# Substitutions in a minibinder against a gammaproteobacterial heat shock protein

The target is a heat shock protein from Gammaproteobacteria, possibly just one domain of it.

Target sequence: MKEKPAVEVRLDKWLWAARFYKTRALAREMIEGGKVHYNGQRSKPSKIVELNATLTLRQGNDERTVIVKAITEQRRPPARQPCCMKRLRKV

Starting minibinder: MSEEEEYEPGGPLESILVRIFDRIFKIVMRIVLRITGESEESEEGRRIRIIILDINNELFQRVLDILERLLQ

Predicted structure:
């Protein structure tokens, strides 16, 4: 699905909505702290998220690669496989 | 909208847990800065902050997931 949304979702809000961080302020701190890369590059919290973008997240001692599968502003309850992203397990 | 905006979705359980983990973060951060002798504004203090926030968030996520599974 190509990008054509009328709603723009910032990276910090998207990470919070996807439940990677407990608050948007925390997401902002992690992006600025270099723990989040957007398509392989450092980004700003204000970056507008695009479908199928690749996010690299360093959480704890793990580095995780996730692909954006939905643009959403709404924080979802926890689920085994959230529909707004796909986590890729990588060595 | 400010960075201290309240947590809204997820119901009262998640809101309570956010408050608890935020309190834990502040206590841990204070202790670690006191032990290391760093300020929050020093470069090392900022690195420490990021590390502690990252751990705090990961524990929050795991605890919340467990609690919500038990209640659903």

Every structure and every effect on binding described here is a computational prediction, not a measurement.

## Step 1: p.Glu14Met and p.Glu68Ser

Together, p.Glu14Met and p.Glu68Ser leave the predicted hold on the target far looser than that of the template, the best design so far. In the template, Glu14 on the binder's first helix forms salt bridges with target Arg19 and Arg75, while Glu68 on the second helix rests against target Pro78. The variant cannot be placed reliably. Methionine has no charge to offer the arginines, a plausible cause, though the substitutions are not separated.

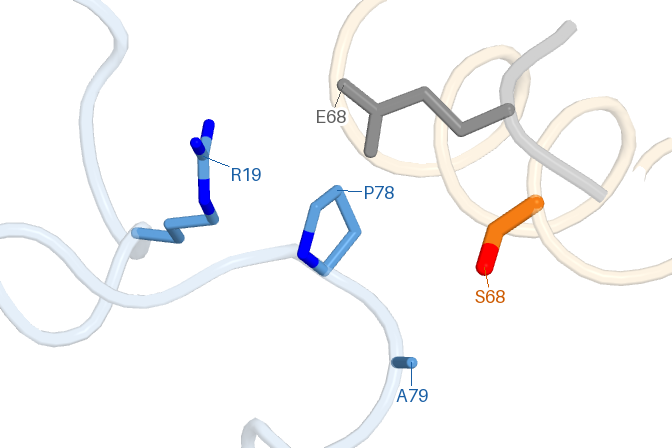
Close-up of p.Glu68Ser with target Arg19, Pro78 and Ala79, showing the old side chain in gray, the new one in orange and target residues in blue. Here and below, any dashes link polar atoms that lie close in one sampled model; the text goes by what most predictions agree on, which may be fewer bonds.

## Step 2: p.Val18Gln and p.Asn56Trp

For p.Val18Gln with p.Asn56Trp, computed binding is much lower, and the complex becomes uncertain. Binder Val18 only grazes target Lys22 and Thr23, and binder Asn56 grazes the same lysine. Such light contacts hardly explain the loss, although the larger replacements might crowd this target loop.

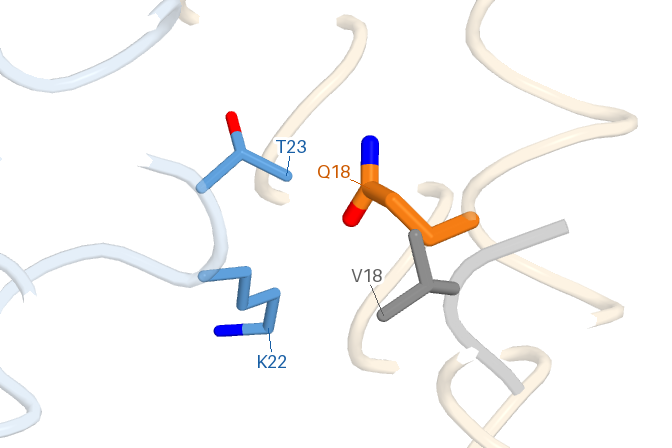
The p.Val18Gln substitution beside target Lys22 and Thr23.

## Step 3: p.Asn57Met, p.Phe60Asp and p.Glu68Val

The combination of p.Asn57Met, p.Phe60Asp and p.Glu68Val is predicted to weaken binding severely, with no dependable binding mode left. In the template, Asn57 hydrogen-bonds to the backbone of target Phe20 and Lys22 while lying against Tyr21 and Leu26. Binder Phe60 leans on target Lys22, and Glu68 on target Pro78.

Methionine cannot reproduce the amide's hydrogen bonds, and aspartate offers no ring to cover the lysine's aliphatic stem. Either could matter, but we cannot apportion the loss among the three substitutions.

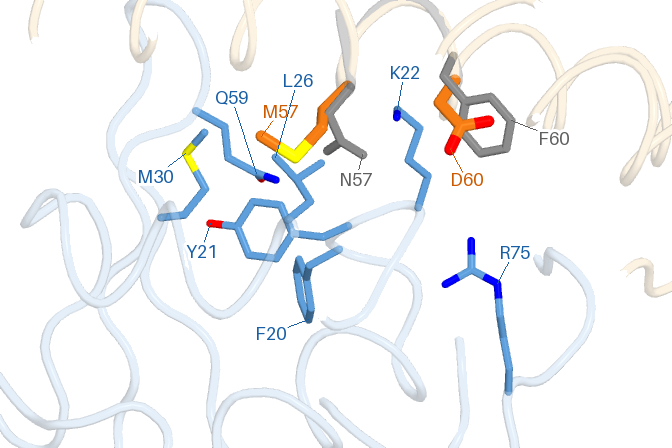
The p.Asn57Met and p.Phe60Asp substitutions, laid onto the template's pose, with target Phe20, Tyr21, Lys22 and Leu26.

## Step 4: p.Lys26Arg

As a binder, the p.Lys26Arg variant is presumably on par with the template. Neither side chain at this first-helix position keeps in contact with the target, and the charge is conserved. We keep lysine.

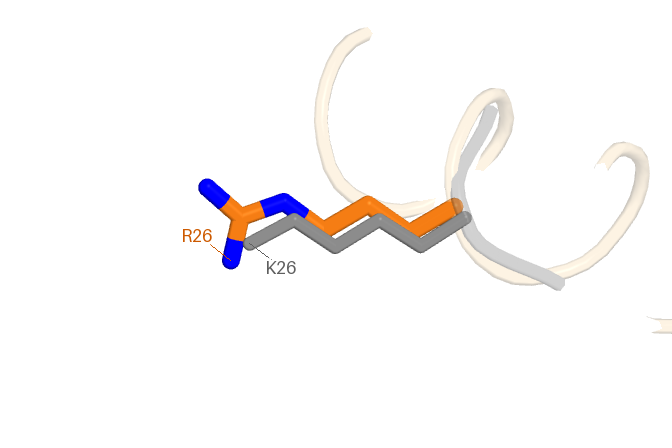
The p.Lys26Arg substitution, with no target residue near enough to draw.

## Step 5: p.Ile50Thr

On its own, p.Ile50Thr is a large predicted loss for binding. Ile50, on the binder's second helix, nestles against target Glu29, Met30, Gly33 and Lys35; with threonine, the model finds no convincing complex. Threonine keeps the β-branch but is smaller and polar, so I infer that this patch needs isoleucine's particular nonpolar shape.

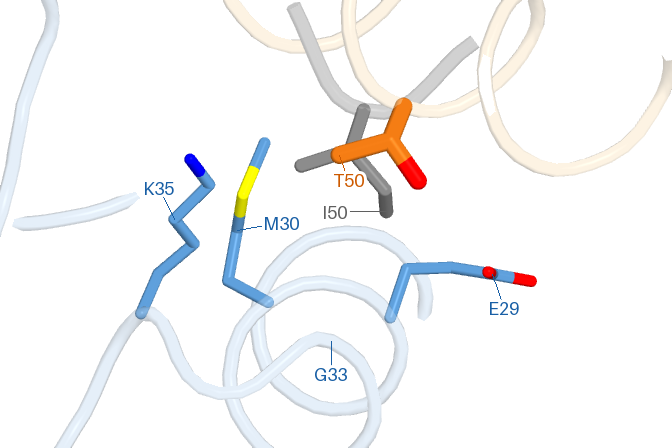
The p.Ile50Thr substitution with target Glu29, Met30, Gly33 and Lys35.

## Step 6: p.Met1Gln, p.Glu8Asp and p.Ser15Ala

The set p.Met1Gln, p.Glu8Asp and p.Ser15Ala tightens the modelled hold on the target and becomes the template. None of the old residues touches the target consistently. Now Asp8, in the binder's N-terminal loop, forms a salt bridge with target Arg19, and the pose shifts; Gln1 and Ala15 stay out of contact.

The shorter acid may present its charge better, while alanine may stabilize the first helix. With the whole pose moving, no single substitution can take the credit.

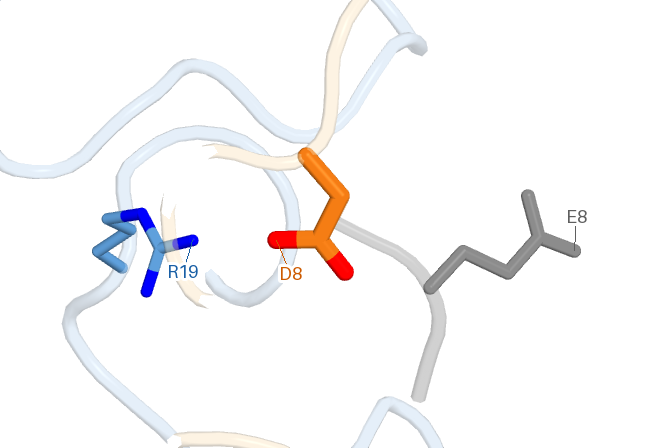
The p.Glu8Asp substitution and target Arg19, with the old binder laid onto the new pose.

## Step 7: p.Arg46Gly and p.Ile50Val

With p.Arg46Gly and p.Ile50Val, predicted binding is far lower, and the binder's position is unresolved. Binder Arg46 has no lasting target contact, but glycine there could loosen the second helix. Valine shortens Ile50, which here covers target Met30, Gly33 and Lys35. The result fits the threonine variant's suggestion that this side chain should not shrink, though the glycine confounds it.

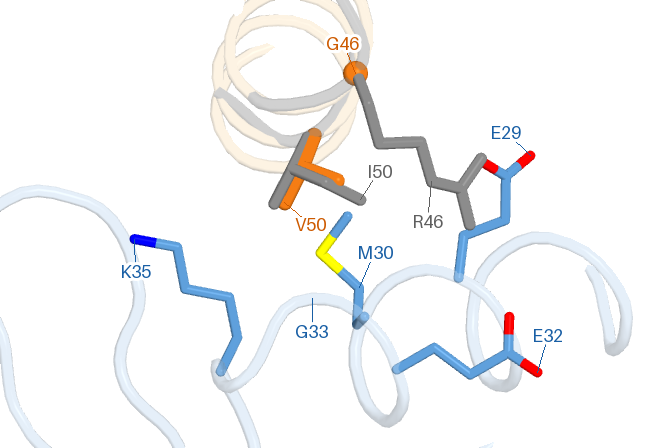
The p.Ile50Val and p.Arg46Gly substitutions, laid onto the template's pose, near target Glu29, Met30, Gly33 and Lys35.

## Step 8: p.Glu58Gln

In the calculations, p.Glu58Gln strengthens binding, and we carry it forward. Glu58 on the binder's second helix sits close to target Asp62, acid facing acid. Glutamine has nearly the same shape without the charge and settles against target Gln59. Relief of repulsion is a reasonable reading in this template, perhaps helped by the new contact.

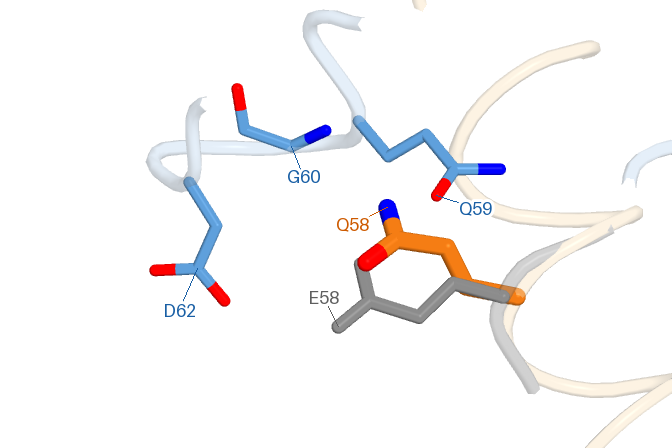
The p.Glu58Gln substitution with target Gln59, Gly60 and Asp62.

## Step 9: p.Arg49Val

The p.Arg49Val substitution is expected to make the binder far inferior to the template. Arg49 reaches from the second helix to form a salt bridge with target Glu29. Valine has neither the length nor the charge for this, and the model no longer docks the binder with any certainty. The ion pair looks like an anchor.

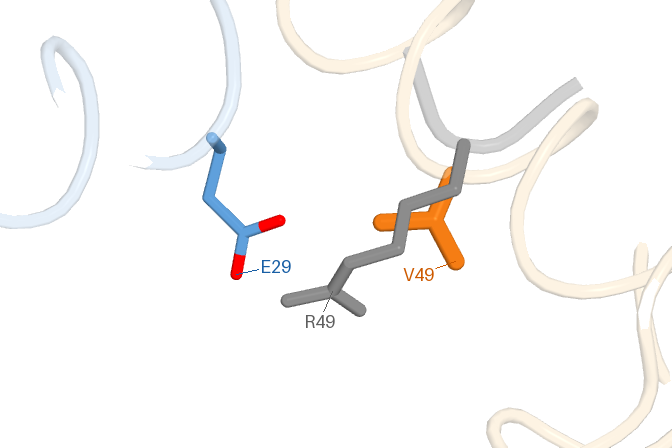
The p.Arg49Val substitution opposite target Glu29.

## Step 10: p.Gln61Phe and p.Glu68Met

The pair p.Gln61Phe and p.Glu68Met is a computed gain for binding and gives us a new template. Binder Gln61 hydrogen-bonds to the backbone of target Arg19 and Phe20; phenylalanine instead lays its ring along Arg19, Phe20, Tyr21 and Lys22. Met68 gives up the contact with target Pro78, and binder Gln58 eases away from target Gln59.

Aromatic rings and long aliphatic stems make good partners for phenylalanine, but we have not isolated its contribution. The Pro78 contact, at least, appears dispensable, which points toward the other substitutions in steps 1 and 3.

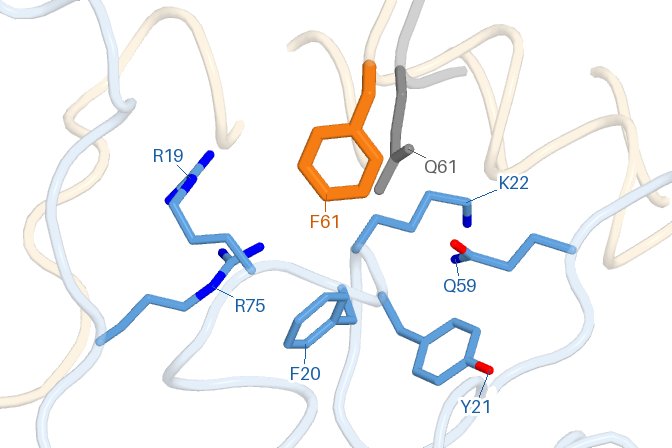
The p.Gln61Phe substitution with target Arg19, Phe20, Tyr21 and Lys22.

## Step 11: p.Glu14Gln, p.Ile50Met and p.Asp65Ser

Introducing p.Glu14Gln, p.Ile50Met and p.Asp65Ser leaves the predicted hold looser. Binder Gln14 keeps a hydrogen bond to target Arg19, but the salt bridges to Arg19 and Arg75 are gone. Met50 still meets target Met30, Gly33 and Lys35 but misses Glu29, and binder Leu53 loses target Met30. Position 65 is out of contact either way.

Binder Asp8 gains a salt bridge to target Arg19 and Pro9 a contact with target Pro77, apparently without compensating. The lost charge and the altered packing are both credible causes.

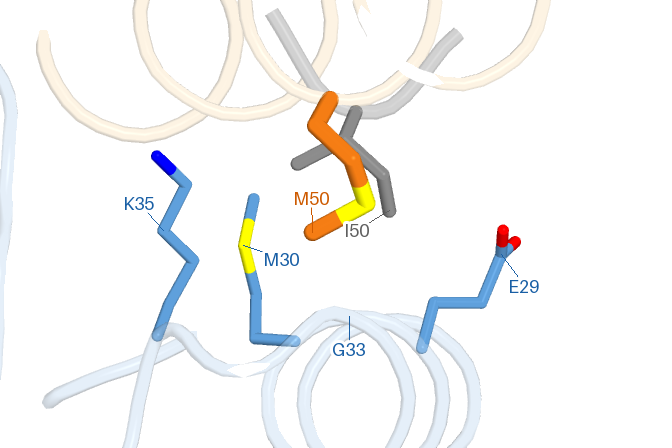
The p.Ile50Met substitution with target Glu29, Met30, Gly33 and Lys35.

## Step 12: p.Arg49Gln and p.Asp54Glu

For p.Arg49Gln with p.Asp54Glu, modelled binding is much lower. Neutral Gln49 abandons the salt bridge with target Glu29. Binder Asp54 lies against target Gln59 and hydrogen-bonds to the backbone of Gly60, whereas the longer glutamate turns to target Met30 and Lys35, pairing with the lysine's charge. The new salt bridge seems a poor exchange for the interactions surrendered at the two positions.

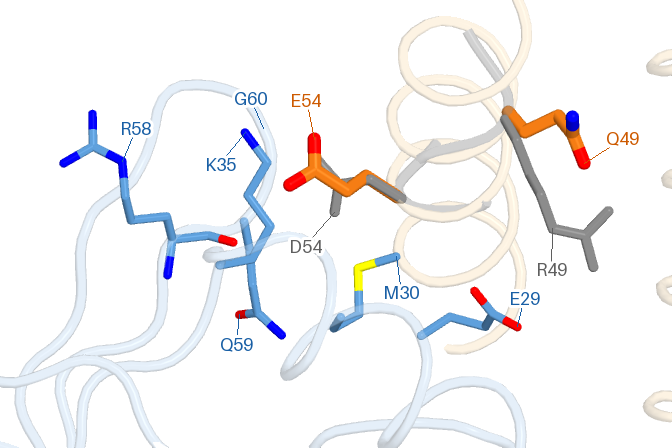
The p.Asp54Glu and p.Arg49Gln substitutions with target Glu29, Met30, Lys35, Gln59 and Gly60.

## Step 13: p.Glu6Asp and p.Pro9Gly

Together, p.Glu6Asp and p.Pro9Gly are predicted to leave binding essentially unchanged, so the template stands. Both lie in the binder's N-terminal loop, where neither acid at position 6 engages the target. Pro9 rests on target Arg75, while glycine merely brushes Arg19, Arg75 and Pro77. The proline contact probably contributes little.

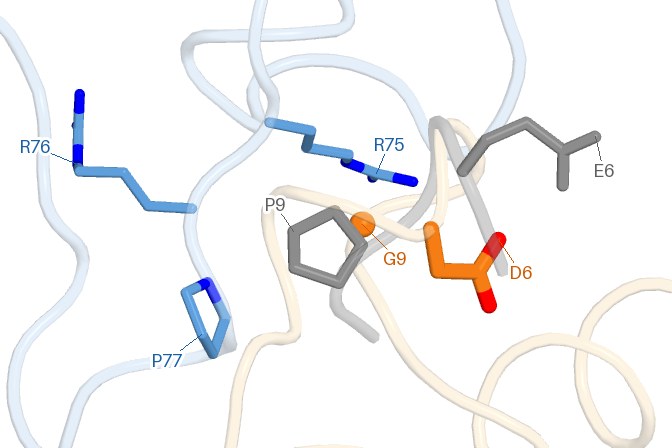
The p.Pro9Gly and p.Glu6Asp substitutions near target Arg75, Arg76 and Pro77.

## Step 14: p.Val32Ala

With p.Val32Ala, the binder presumably binds about as well as the template. This first-helix position makes no persistent target contact with either residue, so trimming it removes nothing from the interface. Valine stays.

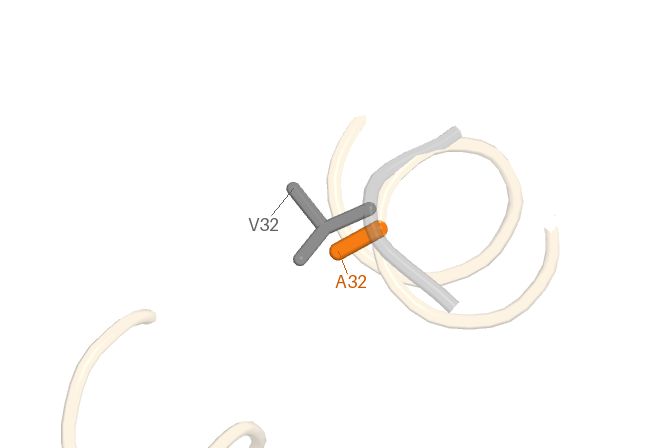
The p.Val32Ala substitution, with no target residue close enough to show.

## Step 15: p.Gln58Glu and p.Phe61Gln

The double reversion p.Gln58Glu and p.Phe61Gln is roughly binding-neutral in the model and is not adopted. Binder Gln61 regains its hydrogen bonds to the backbone of target Arg19 and Phe20, replacing the ring's broader contact. Gln58 only skims target Gln59 and Gly60 in this template, and Glu58 makes no regular contact. Binder Pro9 picks up target Pro77.

This tempers steps 8 and 10. With Met68 present, the original pair does about as well, so neither Gln58 nor Phe61 looks essential. The contacts do not fully explain why.

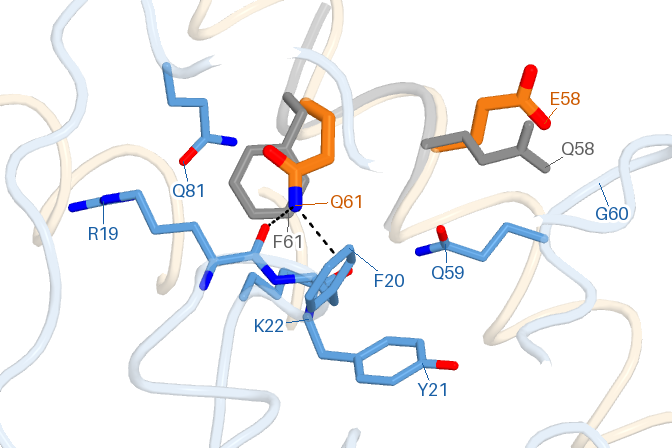
The p.Phe61Gln and p.Gln58Glu substitutions with target Arg19, Phe20, Gln59 and Gly60.

## Step 16: p.Val18Thr

The p.Val18Thr substitution leaves the computed hold about as it was. Binder Val18 lightly touches target Lys22 and Thr23, and the similarly sized threonine only Thr23. This rim position seems to tolerate polarity, suggesting that step 2 reflects added bulk or the accompanying tryptophan. We retain valine.

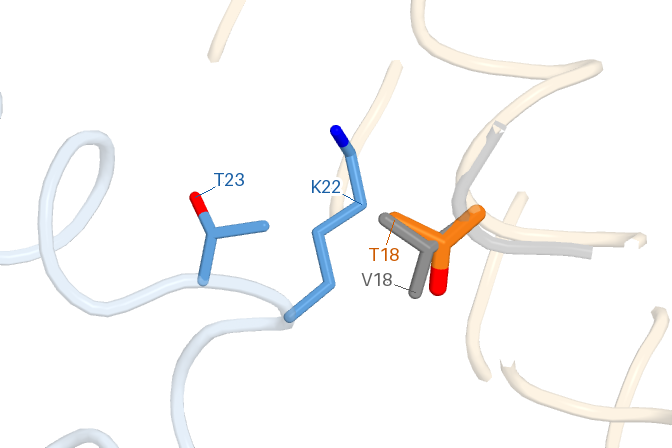
The p.Val18Thr substitution beside target Lys22 and Thr23.

## Step 17: p.Arg49Gln, p.Asn56Ser and p.Gln58Gly

For p.Arg49Gln, p.Asn56Ser and p.Gln58Gly together, predicted binding is lower. Binder Gln49 again fails to engage target Glu29. Ser56 skirts target Lys22 as asparagine does, Gly58 loses the faint contact with target Gln59 and Gly60, and binder Pro9 leaves target Arg75.

The missing salt bridge is my main suspect, though glycine may also weaken the helix. The drop is milder than in step 12, hinting that p.Asp54Glu carries its own cost there.

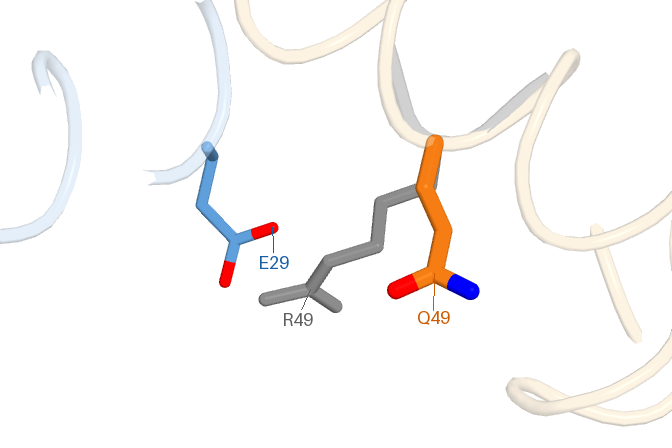
The p.Arg49Gln substitution opposite target Glu29.

## The final design and the target's preferences

The best design is the template from step 10, carrying p.Met1Gln, p.Glu8Asp, p.Ser15Ala, p.Glu58Gln, p.Gln61Phe and p.Glu68Met. It is predicted to bind far better than the starting design, with a confidently modelled interface.

Final sequence: QSEEEEYDPGGPLEAILVRIFDRIFKIVMRIVLRITGESEESEEGRRIRIIILDINNQLFFRVLDILMRLLQ

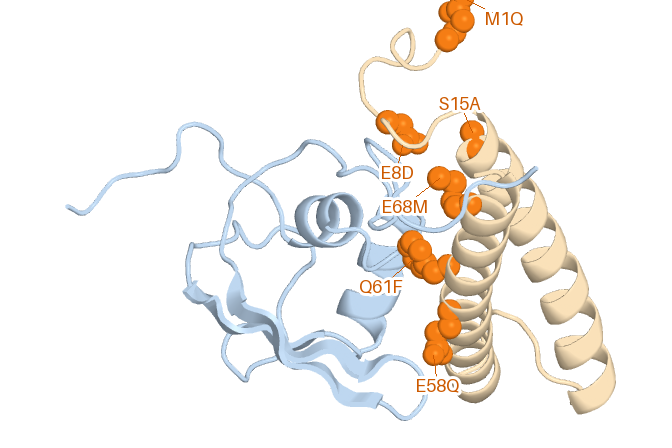
The final complex, with the target in pale blue, the binder in pale orange and side chains that differ from the start as orange spheres.

The predictions favor a binder whose second helix carries most of the interface. The firmest preferences, each supported by a single substitution, are arginine at position 49, paired with target Glu29, and isoleucine at 50, against target Glu29, Met30, Gly33 and Lys35. Binder Leu53, never varied, extends that packing over target Leu26, Glu29 and Met30.

Evidence from combined substitutions favors short polar residues facing the target's backbone: Asp54 for Gly60, and Asn57 for Phe20 and Lys22. It also supports Phe60 against target Lys22 and an acid at binder position 14 for target Arg19 and Arg75. Binder Asp22, also untested, pairs with target Lys22 in the final model, whereas the Asp8 salt bridge comes and goes.

Position 61 appears to accept either an aromatic ring or a hydrogen-bonding amide, and glutamine at 58 helps in one context without seeming essential. Binder positions 6, 9, 18, 26 and 32 tolerate modest changes. The models argue against removing the charges at 14 and 49, shrinking or reshaping Ile50, and trading away the backbone hydrogen bonds at 54 and 57, even when a new contact appears in return.